Target, a TraR/DksA family transcriptional regulator from Gammaproteobacteria, possibly one domain of it: MDTKQIKNKLLAQRAELLRRVAAIKADFAQGKPADFSEQTTESENDDVLRSLRLEAETEIRQINRALEQIDAGEYGTCERCGDAIPAGRLEAIPEATLCTRCA
Starting binder, a nanobody of 119 residues: QVQLQESGGGLVQSGGSLRLSCAASRNISSILEVGWYRQAPGNQRELVASIFSSGSTDYVDSVKGRFTISRDIAENTVYLQMNSLNPEDTAVYYCKGLSFDSGSFKTYWGKGTQVTVSS

Predicted complex (target, then binder):
Amino acid sequence: MDTKQIKNKLLAQRAELLRRVAAIKADFAQGKPADFSEQTTESENDDVLRSLRLEAETEIRQINRALEQIDAGEYGTCERCGDAIPAGRLEAIPEATLCTRCA
Amino acid sequence: QVQLQESGGGLVQSGGSLRLSCAASRNISSILEVGWYRQAPGNQRELVASIFSSGSTDYVDSVKGRFTISRDIAENTVYLQMNSLNPEDTAVYYCKGLSFDSGSFKTYWGKGTQVTVSS
Repeated sequence: MDTKQIKNKLLAQRAELLRRVAAIKADFAQGKPADFSEQTTESENDDVLRSLRLEAETEIRQINRALEQIDAGEYGTCERCGDAIPAGRLEAIPEATLCTRCA
Repeated sequence: QVQLQESGGGLVQSGGSLRLSCAASRNISSILEVGWYRQAPGNQRELVASIFSSGSTDYVDSVKGRFTISRDIAENTVYLQMNSLNPEDTAVYYCKGLSFDSGSFKTYWGKGTQVTVSS
């Protein structure tokens, strides 16, 4: 896979996750129902939104690490054992920095 | 817009099991989270279990070890397997989906399915 194509894909994924995190932060900072369908369900979503923010921030960190590997010319090499990450794994999970065994 | 349809509720004896289904009108892998909630008469609706698009799951303490949330992406269905039921589990169970579309979150609710656990 072309490294430039992978980098563009990772940047697009990160941008979407950053928008999601920003929307969650804005909702909590204002205390208003944002774009949820009904005001009565606002508190029911709080734990879900906290979990979604945590997942998004974790995924952003993984993407940032993969982008660092691309810039260093090391993309596709497992950070733990040094083996090549299988091409099929990188197709499915472009942000992967560990091979299947070390993941 | 997402439509959610619950099924599988009913009457069961204490100690018994039920499996609830939540069928979605679109690909459930594109829905950020699907959750099961329940509401007993006179009580607030409470979260029971969630499954996220990542596959991660979460449970309220009172159902851990007894309930299992899962999904079948090919069938666009989320399941709640409820084991070791007791009368305190009696409630209307609702399926809820959360999506992020065009910079905003959207919440979708099913109509609910009654679960009654007799002693």

Binder residues were numbered sequentially along the chain shown, not by an antibody numbering scheme. All structures and outcomes here are computed: they rest on a model's own scoring of the interface, and no binding was measured.

The modelled site lay mostly on helices of the target. It combined a hydrophobic patch (Ala23, Ile24, Leu49, Leu52) with basic residues (Arg19, Arg20) and acidic ones (Glu16, Glu44, Glu55). In the starting design, binder Phe100 and Phe105, both in CDR3, covered much of the patch and the arginines. Leu32 in CDR1 lay against target Arg20 and Leu52, while Phe52 in CDR2 met target Val48, Ser51 and Leu52. Polar contacts surrounded these: Ser54 hydrogen-bonded to target Glu55, Lys96 and Thr107 to target Asn45, and framework Tyr37 to the backbone of target Glu44.

Trial 1 introduced Glu33His/Lys96Arg/Leu98Val/Ser104Arg. The modelled interface improved, and this variant became the parent sequence. In CDR1, His33 kept the contact with target Val48 that Glu33 had made, and in CDR3 Arg96 kept the hydrogen bond to Asn45. Val98 now packed against Phe36, where Leu98 had only grazed the helix around Asn45 to Leu52. Ser104 had made no steady contact, whereas Arg104 formed a salt bridge with Asp35. That pairing of opposite charges may have helped, but the four mutations were not separated.

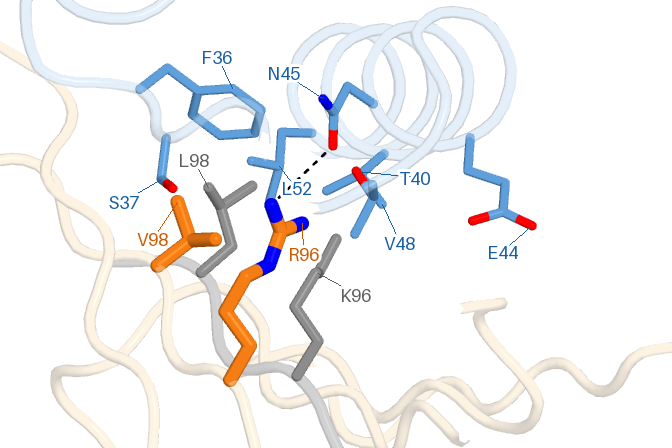
Lys96Arg and Leu98Val, with the old side chains in gray, the new ones in orange and target residues, including Phe36, Asn45 and Val48, in blue. The close-ups each come from a single predicted structure, whose polar contacts are dashed; only those that persist from model to model count as bonds in the text.

Trial 2 combined Leu32Asn in CDR1 with Arg104Tyr in CDR3. Predicted affinity decreased, so the parent sequence stayed as it was. Asn32 touched target Leu52 instead of Arg20, and Tyr104 made only slight contact with Asp35 in place of the salt bridge. Phe105 gained a contact with target Leu52. The loss of a charge facing Asp35 is one plausible reason, though the swap of a hydrophobic residue for a polar one at 32 could equally have contributed.

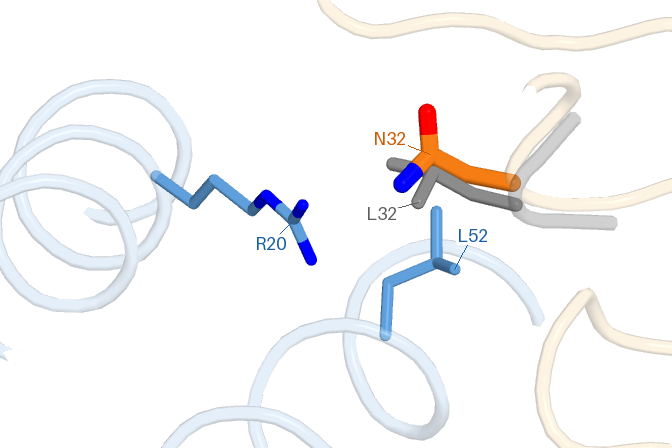
Leu32Asn beside target Arg20 and Leu52.

Trial 3 paired Ser56Arg in CDR2 with Arg104Ser in CDR3. Predicted binding was essentially unchanged, and the mutations were not carried forward. Ser56 had grazed target Glu55; Arg56 formed a salt bridge with it and a hydrogen bond to Ser51. Meanwhile Ser104 lost the salt bridge with Asp35, and Thr107 lost its contact with Phe36. One new charge pair probably offset the one that was lost.

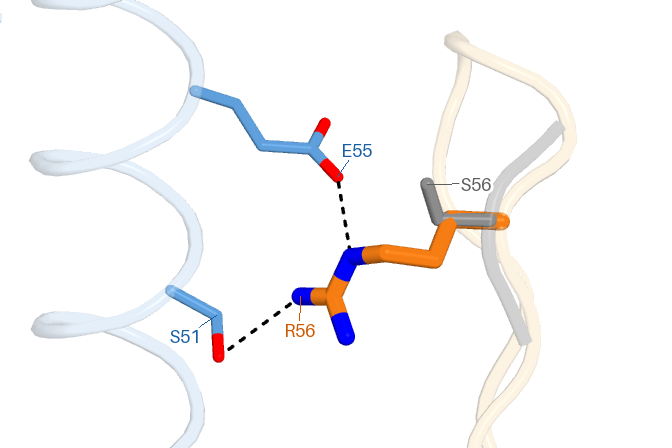
Ser56Arg beside target Ser51 and Glu55.

Trial 4 brought together Leu32Asn/Ser54Gly/Phe105Pro/Thr107Val. Predicted binding was greatly reduced, and the parent sequence was kept. The model no longer placed the binder with confidence, so only the old contacts can be discussed. Leu32 had packed on target Arg20, Ser54 had hydrogen-bonded to Glu55, Phe105 had covered Arg20, Ala23, Ile24 and Phe36, and Thr107 had touched Phe36. Proline is much smaller than phenylalanine and probably could not cover the same surface, but the share of each mutation is unknown.

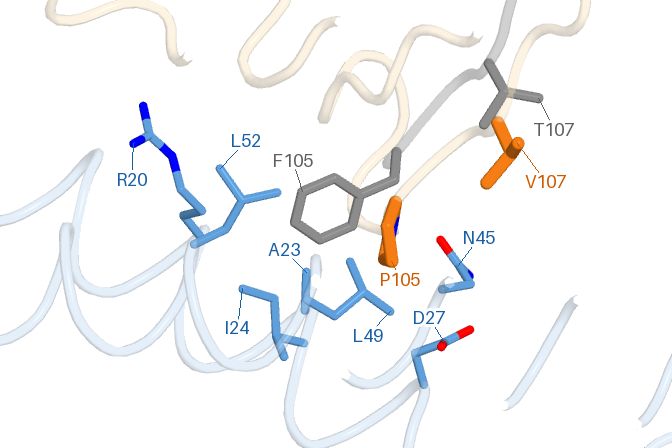
Phe105Pro and Thr107Val near target Arg20, Ala23, Ile24 and Leu49.

Trial 5 tested Leu32Phe with Phe52Gln. The modelled interface deteriorated severely, leaving the parent sequence in place. Before the change, Leu32 lay against target Arg20, and Phe52 against target Ser51, Leu52 and Glu55; afterwards no reliable placement remained. Phe32 kept the hydrophobic character of leucine but was bulkier, and may have fitted poorly. The loss of the aromatic ring at 52 is not separable from that.

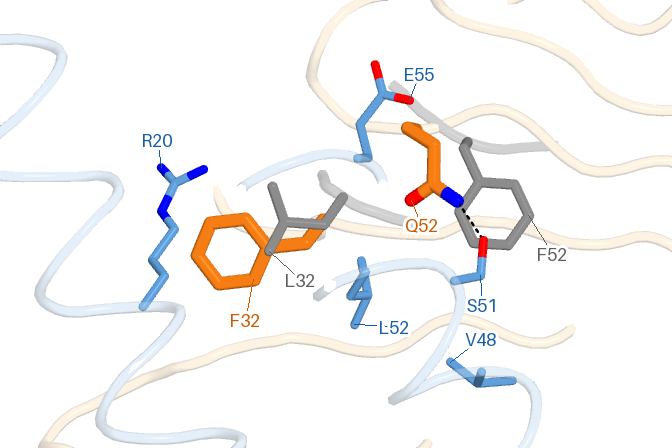
Leu32Phe and Phe52Gln near target Arg20, Ser51, Leu52 and Glu55.

Trial 6 changed Ser54 to histidine and Phe100 to arginine (Ser54His/Phe100Arg). Predicted affinity decreased sharply, and the parent sequence did not change. Ser54 had hydrogen-bonded to target Glu55, and Phe100 had packed on Glu16, Arg19, Arg20 and Ala23. The variant had no dependable pose. Arg100 would have brought a positive charge towards Arg19 and Arg20, so repulsion is a likely contributor.

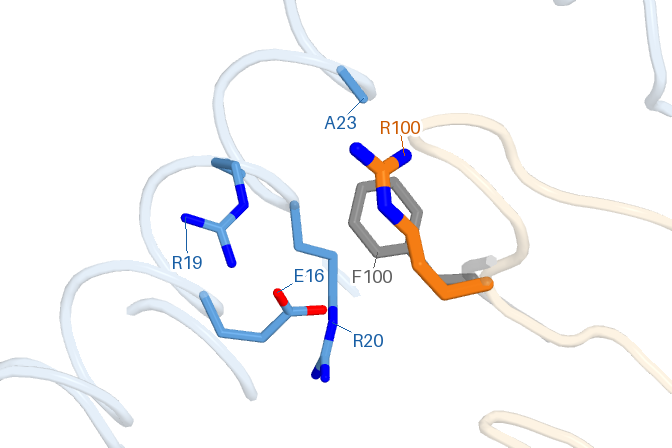
Phe100Arg, laid onto the earlier design's pose, near target Glu16, Arg19, Arg20 and Ala23.

Trial 7 carried Leu32Tyr/Thr107Leu. Predicted binding was again greatly reduced, and the parent sequence was retained. The contacts at stake were those of Leu32 with target Arg20 and of Thr107 with Phe36, and the model could not settle the variant on the site. Like phenylalanine, tyrosine is larger than leucine, so bulk at position 32 may have been poorly accommodated. Leu107 might also have contributed.

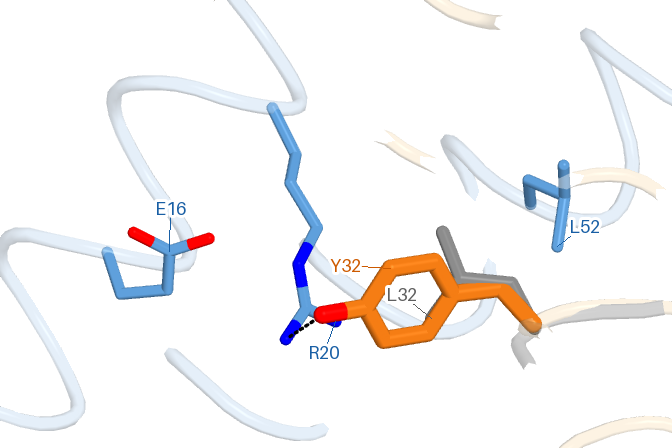
Leu32Tyr near target Glu16, Arg20 and Leu52.

Trial 8 made four mutations, Leu32Asp/Arg96Phe/Arg104Phe/Phe105Asn. The modelled interface deteriorated by a large margin, and nothing was carried forward. The parent's contacts had been Leu32 on target Arg20, the hydrogen bond from Arg96 to Asn45, the salt bridge from Arg104 to Asp35, and the packing of Phe105 on Arg20, Ala23, Ile24 and Phe36. None could be confirmed in the variant. A small polar asparagine was probably a poor replacement for Phe105 beside Ile24 and Phe36, though any of the four could have contributed.

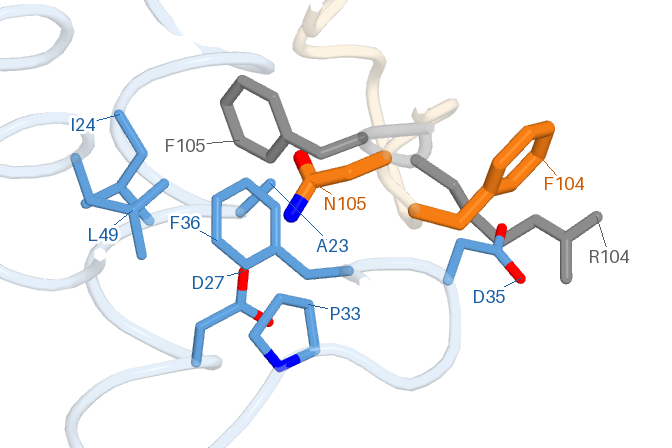
Arg104Phe and Phe105Asn, laid onto the earlier design's pose, near target Ile24, Asp35, Phe36 and Leu49.

Trial 9 replaced four hydrophobic residues at once: Leu32Glu/Phe52Tyr/Phe100Gln/Phe105Lys. Predicted affinity fell steeply, and the parent sequence stood. Together these residues had covered target Glu16, Arg19, Arg20, Ala23, Ile24, Phe36, Ser51, Leu52 and Glu55, and the variant gave no trustworthy pose. Lys105 would have set a positive charge close to Arg20 and the hydrophobic patch, a likely but unisolated cause.

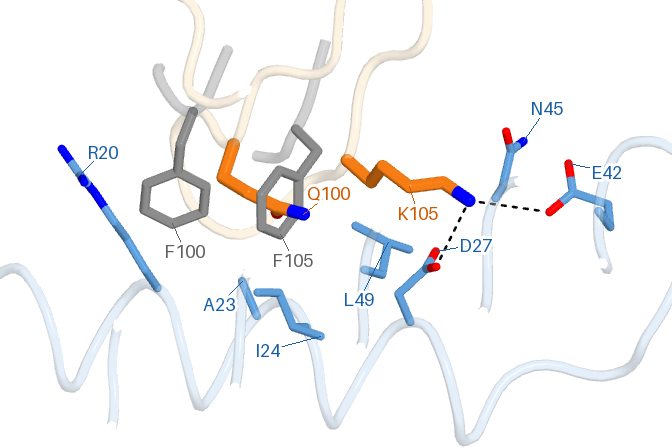
Phe100Gln and Phe105Lys near target Arg20, Ala23, Ile24 and Leu49.

Trial 10 joined two CDR3 mutations, Phe105Met and Thr107Ala. Predicted binding was improved, and the variant became the new parent sequence. Phe105 had packed on target Arg20, Ala23, Ile24 and Phe36; Met105 packed on Ile24, Phe36 and Leu49. Ala107 kept the contact with Phe36 that Thr107 had made. In CDR1, Leu32 and His33 both gained contact with target Leu52. Methionine is hydrophobic and flexible, which probably suited this patch, but the gain belongs to the pair.

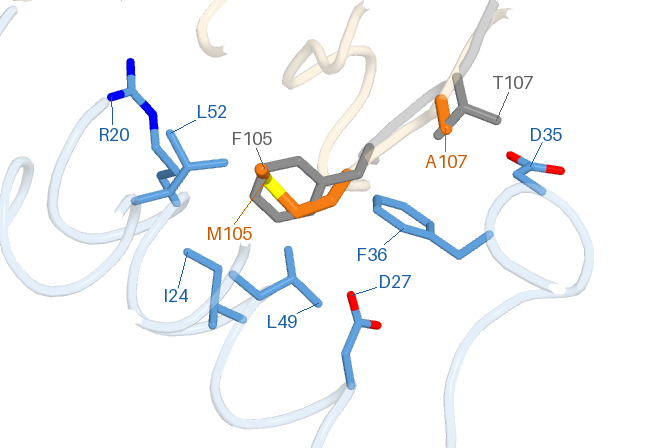
Phe105Met and Thr107Ala near target Ile24, Phe36 and Leu49.

Trial 11 altered CDR3 alone, with Arg96Leu/Phe100Trp/Gly103Glu/Met105Asp. Predicted binding was greatly reduced, and the parent sequence remained. Arg96 had hydrogen-bonded to target Asn45, Phe100 had packed on Glu16, Arg19, Arg20 and Ala23, Gly103 had grazed Ala23, and Met105 had packed on Ile24, Phe36 and Leu49. No confident arrangement replaced these. A charged aspartate was probably costly among the hydrophobic residues around 105, but the other changes cannot be excluded.

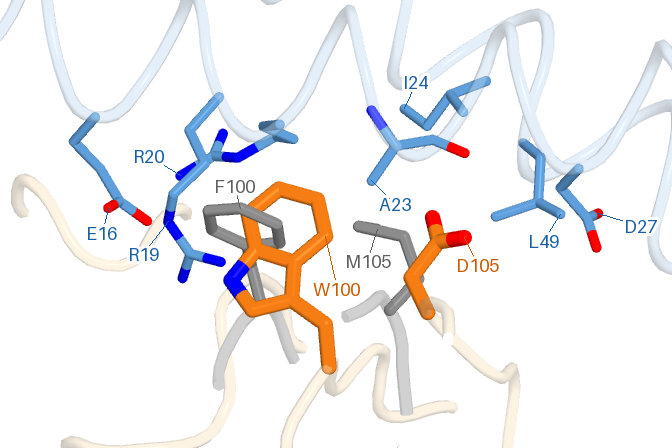
Phe100Trp and Met105Asp near target Arg19, Arg20, Ile24 and Leu49.

Trial 12 applied Phe52Leu/Ser54Arg/Ser56Leu in CDR2 and Ala107Thr in CDR3. Predicted affinity decreased, and the parent sequence was unchanged. Leu52 still touched target Ser51 and Glu55 but lost target Leu52. Arg54 exchanged the hydrogen bond to Glu55 for packing on it, and added a salt bridge with Glu59. Leu56 made no steady contact, and Thr107 stayed on Phe36. The smaller side chain at 52 may have covered too little surface for the new salt bridge to compensate.

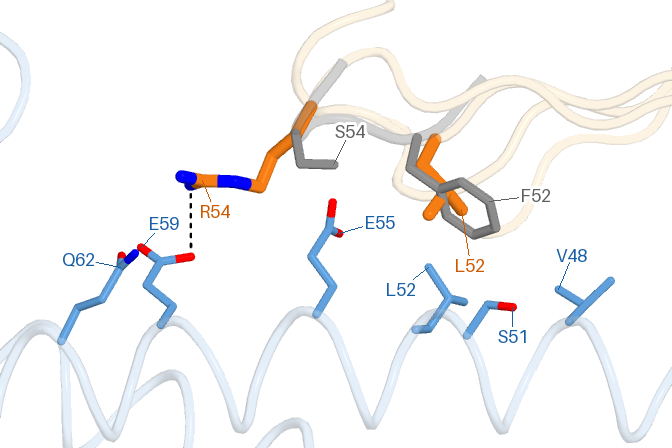
Phe52Leu and Ser54Arg near target Ser51, Leu52, Glu55 and Glu59.

Trial 13 combined Thr57Ile/Arg96Lys/Met105Tyr/Ala107Glu. Predicted binding was about the same, and the parent sequence was kept. Residue 57 made no steady contact before or after. Lys96 only brushed Asn45 and Phe36, losing the hydrogen bond of Arg96. Tyr105 spread over target Arg20, Ala23, Ile24, Leu49 and Leu52, while Glu107 kept Phe36 and gained a hydrogen bond to the backbone of Ser37. Leu32 and His33 lost target Leu52. Gains and losses probably balanced.

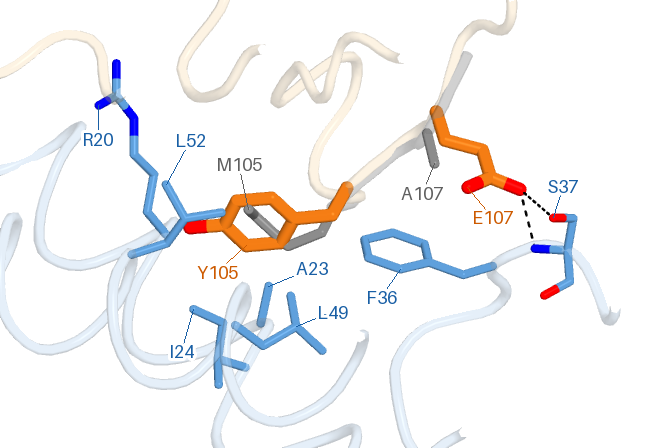
Met105Tyr and Ala107Glu near target Arg20, Ile24, Phe36 and Ser37.

Trial 14 made Leu32Val/Phe52Leu/Ser54Arg/Ser56Ala. The modelled interface deteriorated, and the parent sequence held. Val32 kept target Leu52 but lost Arg20, and Leu52 lost target Leu52. Arg54 formed salt bridges with Glu59 and Glu95, and its backbone hydrogen-bonded to Glu55. Ala56 made no steady contact. Met105 also gained Arg20 and target Leu52, and Trp109 a hydrogen bond to Ser37. With so many contacts gained, the contact list does not explain the decline.

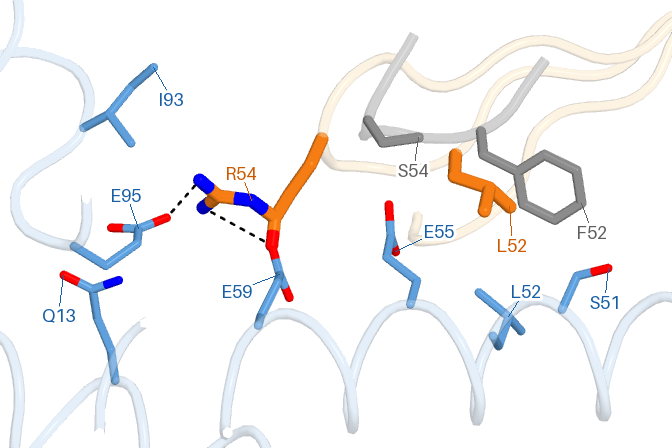
Phe52Leu and Ser54Arg near target Leu52, Glu55, Glu59 and Glu95.

Trial 15 tested Arg104Ser with Ala107Thr. Predicted binding was reduced, and the parent sequence was retained. In this parent, Arg104 had only grazed Pro33 and Asp35; Ser104 grazed Ala23 instead. Thr107 lost the steady contact with Phe36 that Ala107 had made, and Met105 lost Phe36 too. Weaker coverage of this hydrophobic residue is a likely reason.

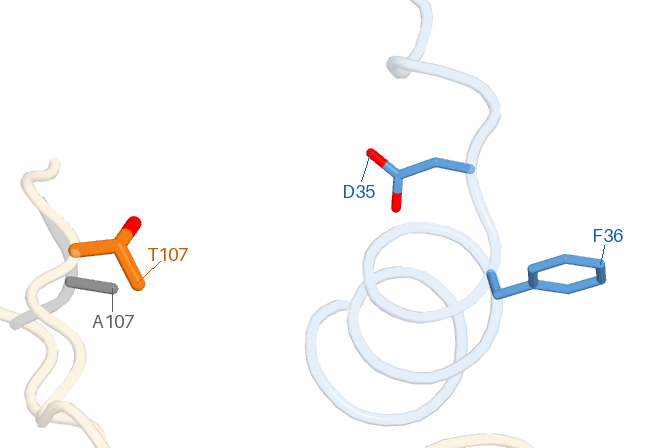
Ala107Thr near target Asp35 and Phe36.

Trial 16 placed two lysines in CDR2, Phe52Lys/Asp58Lys. Predicted affinity increased, and the variant became the parent sequence. Phe52 had packed on target Ser51, Leu52 and Glu55. Lys52 still packed on Leu52 and Glu55, and added a salt bridge with Glu55 and a hydrogen bond to Ser51. Lys58 slightly touched Asp47, where Asp58 had made no steady contact. Tyr37 regained Glu44, although Met105 lost Phe36. Placing positive charge near acidic residues probably helped, but the two lysines were not tested apart.

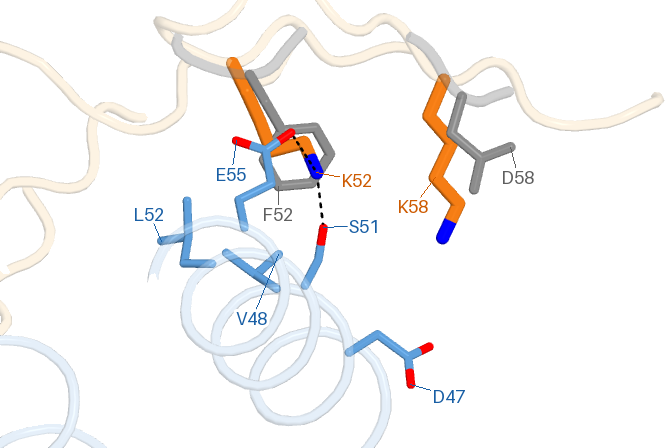
Phe52Lys and Asp58Lys near target Asp47, Ser51, Leu52 and Glu55.

The variant from trial 16 was the best design overall. Its predicted affinity was far above that of the starting binder, with moderate confidence in the modelled interface. It carried Glu33His, Phe52Lys, Asp58Lys, Lys96Arg, Leu98Val, Ser104Arg, Phe105Met and Thr107Ala.

Best design: QVQLQESGGGLVQSGGSLRLSCAASRNISSILHVGWYRQAPGNQRELVASIKSSGSTKYVDSVKGRFTISRDIAENTVYLQMNSLNPEDTAVYYCRGVSFDSGRMKAYWGKGTQVTVSS

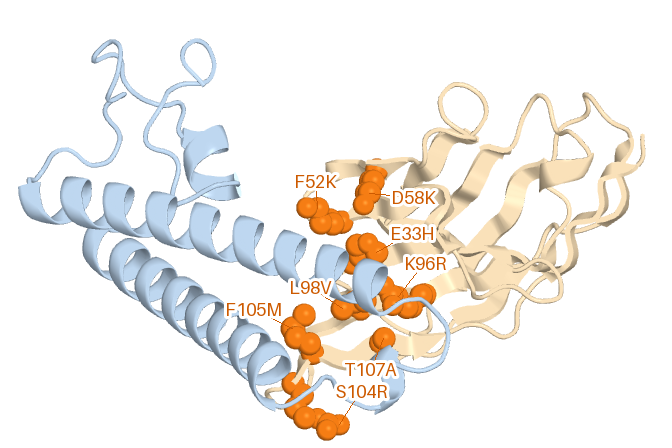
The whole complex, with the target in pale blue, the binder in pale orange and the side chains that differ from the start as orange spheres.

The predictions favored a binder that covered the hydrophobic patch and placed complementary charge beside it. Position 105 called for a hydrophobic or aromatic side chain: methionine, phenylalanine and tyrosine all appeared in designs that held up, while proline, asparagine, lysine and aspartate appeared only in severe losses. Phenylalanine at 100 was best kept, since arginine, glutamine and tryptophan each accompanied a collapse. Leucine suited position 32, where every polar, charged, aromatic or smaller replacement came with a loss, though never alone.

In CDR2, lysine at 52 was favored for reaching both target Leu52 and Glu55, and serine at 54 for its hydrogen bond to Glu55. Arginine at 54 found acidic partners yet twice accompanied a decline, so added salt bridges were no guarantee. At 96, arginine held Asn45; lysine there was tolerated. Small alanine at 107 was favored against Phe36, and glutamate was tolerated. Arginine at 104 was a reasonable but less certain choice, because its replacement by serine coincided once with no change and once with a loss. Above all, the predictions advised against polar or charged residues at 105 and against giving up Phe100. Most of these lessons come from combined mutations and remain provisional.